# Editing a Nanobody Against a DUF3574 Domain-Containing Protein

The target is a DUF3574 domain-containing protein from Beijerinckiaceae.

Target sequence: MMGHNGSALVCPSQTRPMAKIELLFGAQRRNSVPVSDEEWETFLATEVTPRFPDGLTVLTGYGQWRDGAGRLIKETSRLLLIWYSPEAGDTRIEVIRTAYKASFGQESVLRADGAPACVSF

Starting binder, a nanobody, numbered sequentially here rather than by an antibody scheme: DVQLVESGGGLVQPGGSLRLSCAASGDTISDYFMGWYRQAPGKQRELVATISSGGLTNYADSVKGRFTISRDNAKNTVYLQMNSLRPEDTAVYYCNALDPNRDDPSAKYWGQGTLVTVSS

Co-folded model of the target and the binder:
Amino acid sequence: MMGHNGSALVCPSQTRPMAKIELLFGAQRRNSVPVSDEEWETFLATEVTPRFPDGLTVLTGYGQWRDGAGRLIKETSRLLLIWYSPEAGDTRIEVIRTAYKASFGQESVLRADGAPACVSF
Amino acid sequence: DVQLVESGGGLVQPGGSLRLSCAASGDTISDYFMGWYRQAPGKQRELVATISSGGLTNYADSVKGRFTISRDNAKNTVYLQMNSLRPEDTAVYYCNALDPNRDDPSAKYWGQGTLVTVSS
Repeated sequence: MMGHNGSALVCPSQTRPMAKIELLFGAQRRNSVPVSDEEWETFLATEVTPRFPDGLTVLTGYGQWRDGAGRLIKETSRLLLIWYSPEAGDTRIEVIRTAYKASFGQESVLRADGAPACVSF
Repeated sequence: DVQLVESGGGLVQPGGSLRLSCAASGDTISDYFMGWYRQAPGKQRELVATISSGGLTNYADSVKGRFTISRDNAKNTVYLQMNSLRPEDTAVYYCNALDPNRDDPSAKYWGQGTLVTVSS
């Protein structure tokens, strides 16, 4: 496990080092109806929870961005936040992003890896 | 790289059933997004069904309720169960795979296809 800037993270005895991942999922679809709450919940249960069973947080809000055709998109957006311990060769995040994009015809799922932090529960 | 080989096509009467198989080799497909497409003579290739790595499925409206996509990751194989077949289902059926860890995430692997003919 490596630090964001290449330094090793040493944690106090009451904490442990963990990685943070944030993923943003837009609901708007080019073929009309947005990804519904039901579709989102099914996606979460099928693709995300089995890969991160120890916990995750979803925040639902509104996002705005410009698509690949230059159009301004305003849409329901879901932020997935997970603290986890990465494994060697860990592909779980990319598998989740691909499943969403391919299942719902989406151009992108924003991925933002946070700096490792010392975490206590 | 993955190689995909479809099988199970053939001639069947209307109302009949077939099960197509797509055997993958060269890589494990458990994380891949998999699909079946078909192309009838003179028509563009069209989506039939998809299945995500976690088992989330989608179907073209024309096949909903009649076709079922499934995967067996232990056998590195994807299936298409086709029931209540109609003459308009006649096509070459192609398996395809999208590897989430490729540098080009739009790149897909394709099989060579298997012919399904639905005719009296």

Every structure and every outcome below is a model's prediction; nothing here was measured in an experiment.

## Phe33 to Tyr

Set against the baseline, which at this point is the starting binder, the Phe33 to Tyr variant is predicted to underperform by a wide margin. The baseline stays as it is.

Phe33 sits in the binder's first loop (CDR1), where its ring rests against Ala102 and Ser103 of the target. With tyrosine, the model no longer settles on a trustworthy placement, so there are no new contacts to read. Tyrosine keeps the aromatic ring but adds a polar hydroxyl, and that small addition may be poorly tolerated against this patch.

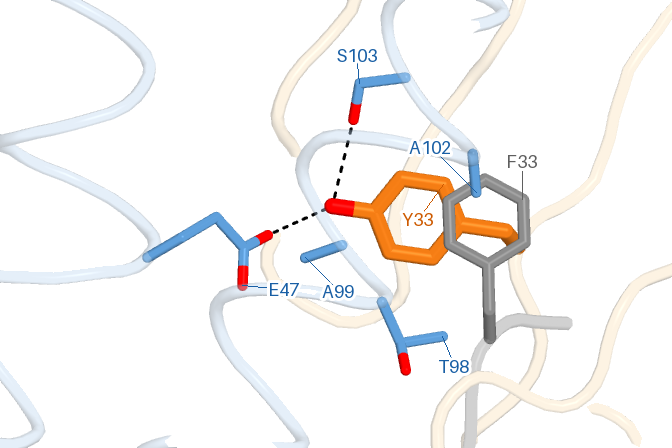
Phe33 to Tyr in close-up, with the old side chain in gray, the new one in orange and target residues, including Ala99, Ala102 and Ser103, in blue. Each close-up shows one of several predicted models, with close polar atoms joined by dashes; the text counts only contacts that most of the models share.

## Gly54 to Lys

The predicted call on this substitution is far worse, and the baseline is kept.

Gly54 lies in the second loop (CDR2). It has no side chain to offer, but its backbone hydrogen-bonds to the target's Glu47. A lysine here might look attractive, since its positive charge could pair with that glutamate. The model nevertheless finds no reliable pose for the variant. One plausible reading is that the long side chain needs room that the glycine leaves to the target.

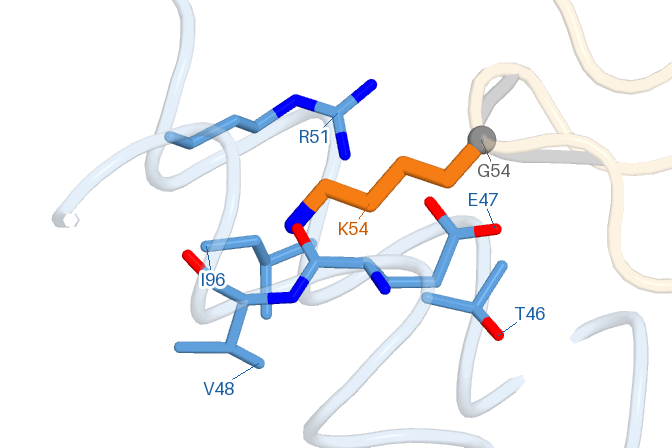
Gly54 to Lys, with the variant laid onto the baseline's pose, near the target's Thr46, Glu47 and Arg51.

## Asp31 to Lys

The predicted affinity of the Asp31 to Lys variant comes out far behind the baseline, which is carried on unchanged.

In the baseline, Asp31 of CDR1 hydrogen-bonds to the target's Thr91 and also packs against Val95. The substitution replaces a short, negatively charged side chain with a long, positively charged one, and the predicted complex loses its definition. The likely cost is the aspartate's pairing with Thr91, although with no dependable pose this remains an inference.

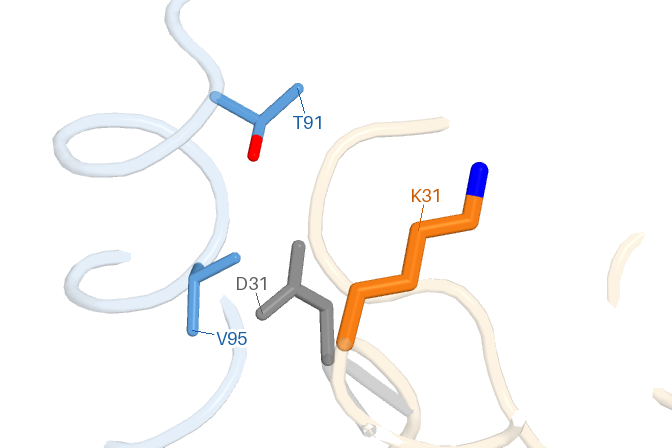
Asp31 to Lys, with the variant laid onto the baseline's pose, beside the target's Thr91 and Val95.

## Ser52 to Thr

With threonine at position 52, the binder's predicted hold on the target loosens. The drop is plain rather than large, and the baseline stands.

Ser52, in CDR2, hydrogen-bonds to the target's Glu47. Threonine keeps that bond and even adds packing against Glu47 and Ala99. The changes elsewhere are less kind: Asp31 loses both its hydrogen bond to Thr91 and its packing on Val95, while Phe33 leaves Ala102 for Val95, Thr98 and Ala99. Threonine is slightly bulkier than serine, and the extra size may be enough to shift the neighboring loop. A local gain can evidently come with losses a few residues away.

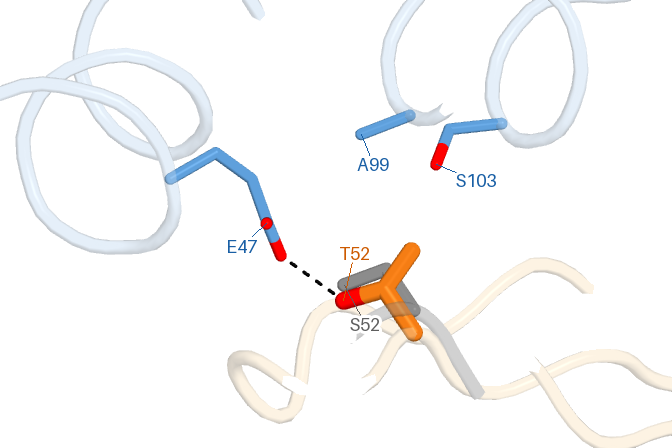
Ser52 to Thr in close-up, with the target's Glu47, Ala99 and Ser103.

## Lys108 to Tyr

The predicted binding verdict for tyrosine at position 108 is much worsened, so the baseline does not change.

Lys108 belongs to the third loop (CDR3) but makes no lasting contact with the target. The substitution trades a flexible positive charge for a large aromatic ring, and the model then fails to place the binder with any assurance. The contacts do not explain why, because there were none at this position to lose.

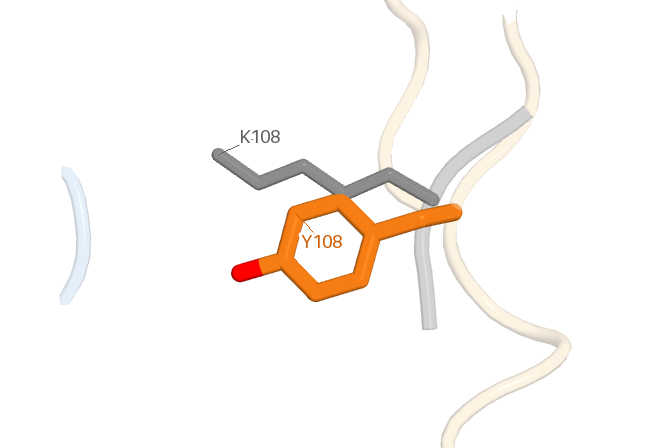
Lys108 to Tyr, with the variant laid onto the baseline's pose; no target residue is close enough to be drawn.

## Asn58 to Ser

Given serine at position 58, the model would expect binding that is greatly diminished. The baseline remains in place.

Asn58 is at the far end of CDR2 and only grazes the target's Ser103. Serine is also polar, just smaller, so the exchange looks mild on paper. Even so, no dependable pose emerges. So slight a contact is not enough to account for so large a predicted drop.

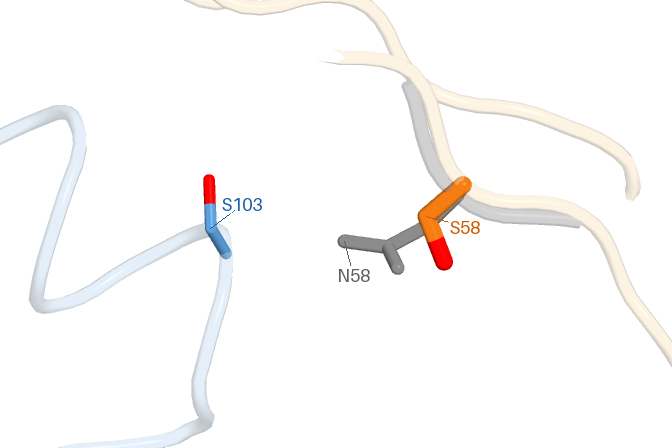
Asn58 to Ser, with the variant laid onto the baseline's pose, near the target's Ser103.

## Gly54 to Met

Methionine at position 54 is predicted to underperform the baseline by a long way, and the baseline holds its place.

This is the same CDR2 glycine whose backbone bonds to the target's Glu47. Methionine brings no charge, only a long and mostly greasy side chain, and the model again cannot settle the complex. Since uncharged methionine and charged lysine fare alike, size is a likelier problem than charge.

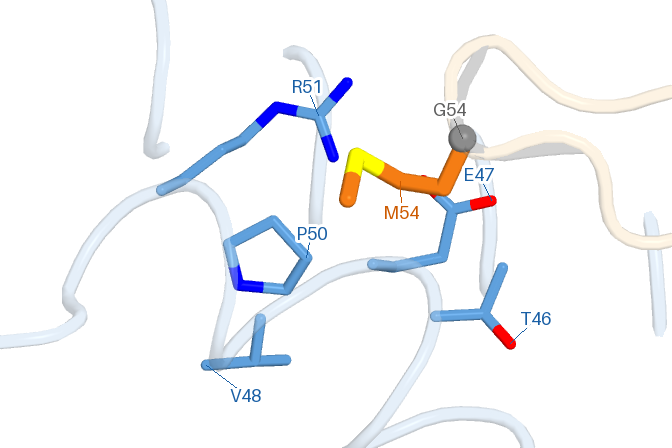
Gly54 to Met, with the variant laid onto the baseline's pose, near the target's Glu47, Pro50 and Arg51.

## Asp104 to Gly

The predicted call on this substitution is better, and the variant becomes the new baseline.

Asp104 is in CDR3 and has no steady contact with the target; nor does the glycine that replaces it. The visible difference is in CDR2, where Leu56 now packs on the target's Phe43. Removing a charged side chain and introducing a flexible residue may let the binder settle slightly differently, but the contacts show only the new packing, not its cause.

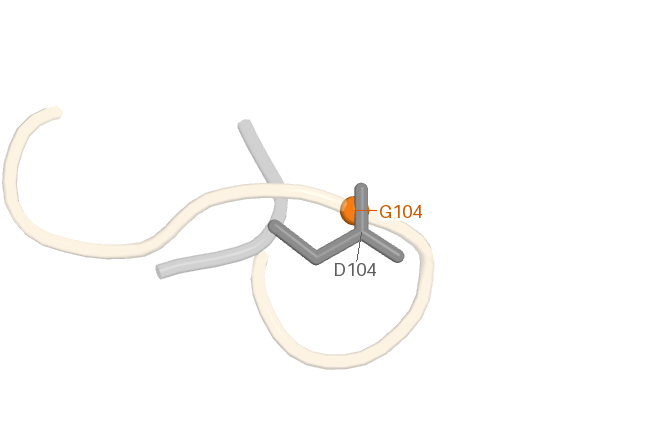
Asp104 to Gly in close-up; no target residue is close enough to be drawn.

## Leu56 to Asn

The predicted affinity of the Leu56 to Asn variant comes out far behind the new baseline, which is retained.

In that baseline, Leu56 of CDR2 packs against two aromatic residues of the target, Phe43 and Phe104. Asparagine is similar in size but polar, and the variant has no pose the model can vouch for. Greasy surfaces generally favor greasy partners, so the loss of hydrophobic packing is a reasonable explanation.

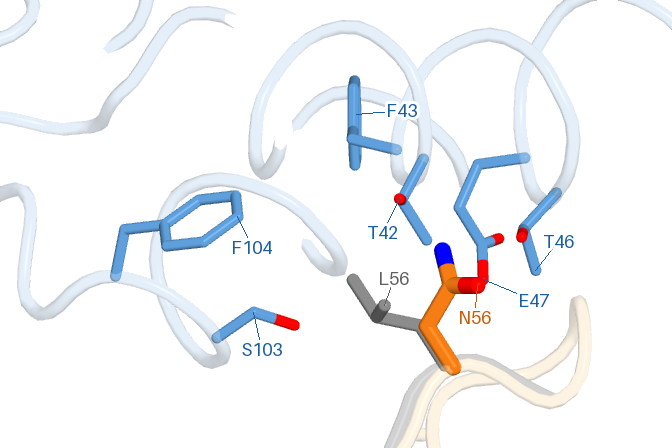
Leu56 to Asn, with the variant laid onto the baseline's pose, near the target's Phe43, Thr46 and Phe104.

## Phe33 to His

With histidine at position 33, the predicted hold on the target loosens, a plain step down. The baseline is kept.

Here Phe33 packs on the target's Ala99, Ala102 and Ser103. Histidine is still aromatic, but it is smaller and more polar, and it keeps only the contact with Ala102. Tyrosine also did poorly at this position, so an aromatic ring alone does not seem to be enough; the ring probably needs to be nonpolar too.

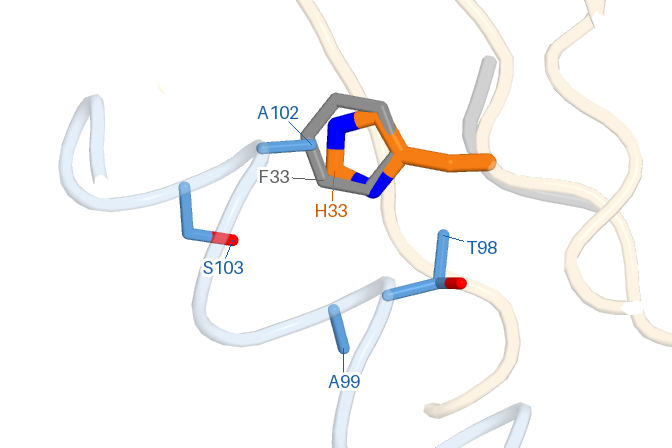
Phe33 to His in close-up, with the target's Thr98, Ala99, Ala102 and Ser103.

## Ala107 to Pro

The predicted binding verdict for proline at position 107 is worsened, and the baseline stays put.

Ala107 is a CDR3 residue with no steady target contact, and the proline has none either. What moves is Leu56, which gives up Phe43 and packs on Thr46 instead. Proline is rigid, so it may alter the shape of the loop and disturb the fit from a distance.

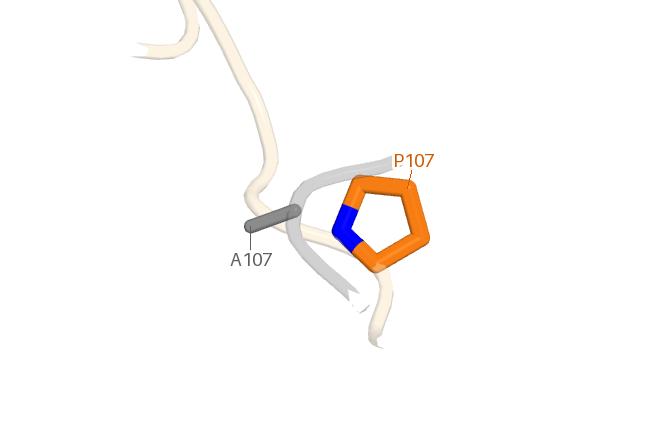
Ala107 to Pro in close-up; no target residue is close enough to be drawn.

## Gly54 to Asn

Given asparagine at position 54, the model would expect binding that is greatly diminished. The baseline is unchanged.

This time there is a pose to inspect, but it differs from the baseline's. Asn54 has no steady contact with the target, and the backbone bond to Glu47 is gone. Asparagine is smaller than lysine or methionine, which suggests that even a modest side chain is too much here.

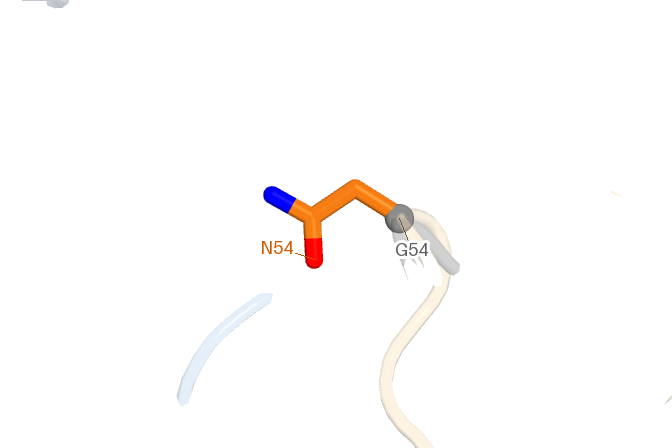
Gly54 to Asn, with the old binder laid onto the new pose; no target residue is close enough to be drawn.

## Gly54 to Phe

Phenylalanine at position 54 is predicted to fall far short of the baseline, which carries forward.

The glycine's backbone bond to the target's Glu47 is again what is at stake, and the model offers no firm pose with the bulky aromatic ring in place. The result fits the same inference about limited space.

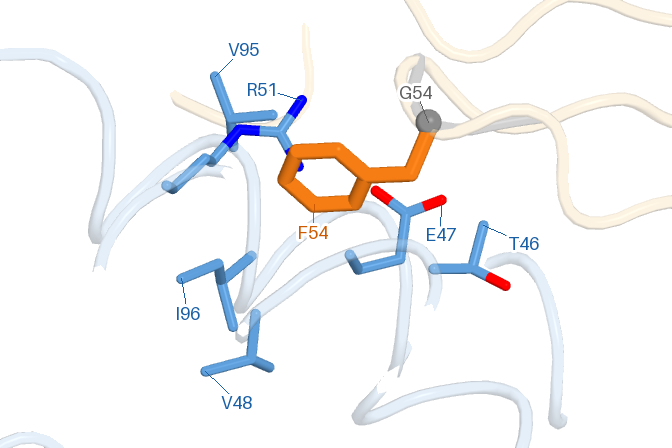
Gly54 to Phe, with the variant laid onto the baseline's pose, near the target's Glu47, Arg51 and Val95.

## Gly54 to Lys, on the Gly104 Baseline

The predicted call on this substitution is far worse, so the baseline remains.

This is the earlier lysine substitution made in a binder that now carries Gly104. The change in CDR3 does not rescue it: the complex is still poorly defined, and the opposite charge of the target's Glu47 still brings no visible benefit. Crowding remains the simplest inference.

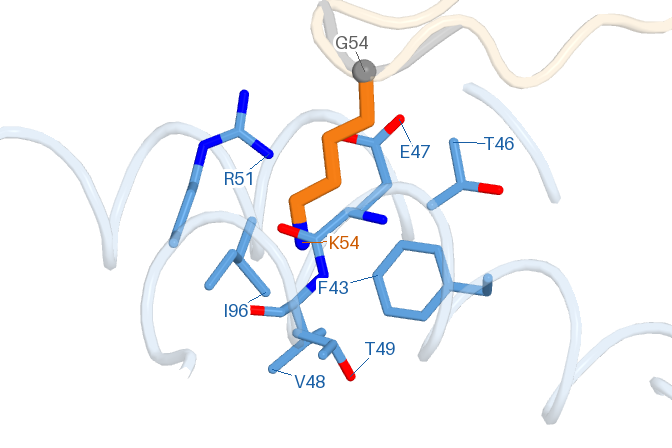
Gly54 to Lys on the Gly104 baseline, with the variant laid onto the baseline's pose, near the target's Phe43, Glu47 and Arg51.

## Asn101 to Leu

The predicted affinity of the Asn101 to Leu variant comes out ahead of the baseline, and this binder becomes the new baseline.

Asn101 sits in CDR3 and packs on the target's Thr91. Leucine keeps that contact and adds packing against Glu94. Its nonpolar side chain probably suits a position that works by packing rather than by hydrogen bonding.

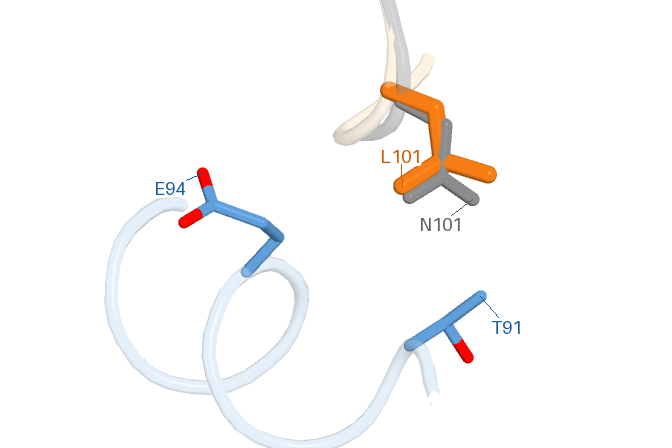
Asn101 to Leu in close-up, with the target's Thr91 and Glu94.

## Ala107 to Gly

With glycine at position 107, the predicted hold on the target is about unchanged, and the baseline is kept.

Neither alanine nor glycine touches the target steadily here. Elsewhere, Ser53 loses its hydrogen bond to Glu47 and Leu98 loses its packing on Thr98. Those losses would suggest a weaker binder, so the contacts do not explain the steady prediction.

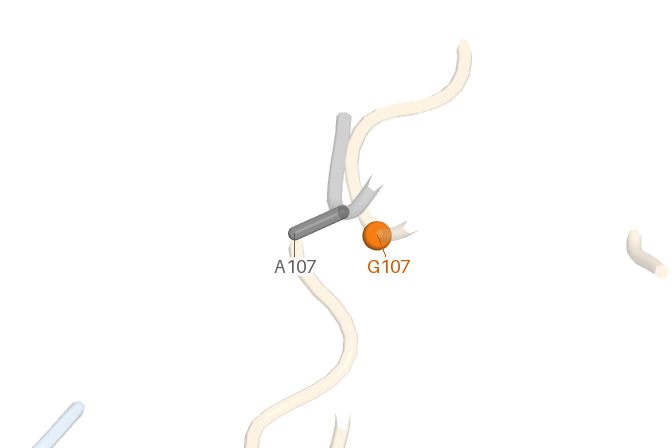
Ala107 to Gly in close-up; no target residue is close enough to be drawn.

## The Final Design

The best design overall is the starting binder with Asp104 to Gly and Asn101 to Leu. It is predicted to bind far better than the start, though its modelled interface earns only moderate confidence.

Final binder sequence: DVQLVESGGGLVQPGGSLRLSCAASGDTISDYFMGWYRQAPGKQRELVATISSGGLTNYADSVKGRFTISRDNAKNTVYLQMNSLRPEDTAVYYCNALDPLRDGPSAKYWGQGTLVTVSS

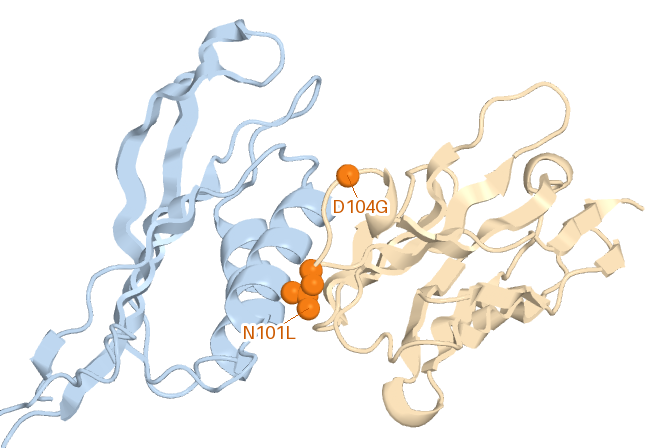
The whole final complex, with the target in pale blue, the binder in pale orange and the side chains that differ from the start as orange spheres.

## What This Target Wants From a Binder

The predictions favor a binder that lies across the target's helices with close packing and a few well-placed hydrogen bonds. In CDR1, position 33 favors phenylalanine, since both more polar rings do worse. Position 31 favors aspartate, facing Thr91 and Val95, though lysine is the only alternative tried.

In CDR2, position 54 favors glycine: lysine, methionine, asparagine and phenylalanine all fall far behind, so side chains there are best avoided. Serine is preferred to threonine at position 52, and leucine to asparagine at position 56, beside Phe43.

In CDR3, leucine is favored over asparagine at position 101, against Thr91 and Glu94. Leu98 and Pro100 add packing on Thr98 and Val95, but neither was varied, nor was Ser53, which bonds to Glu47 and Arg51.

Residues away from the contact surface matter too. Glycine is favored over aspartate at 104, proline is best avoided at 107, and the predictions favor leaving Asn58 and Lys108 alone, for reasons the contacts do not reveal.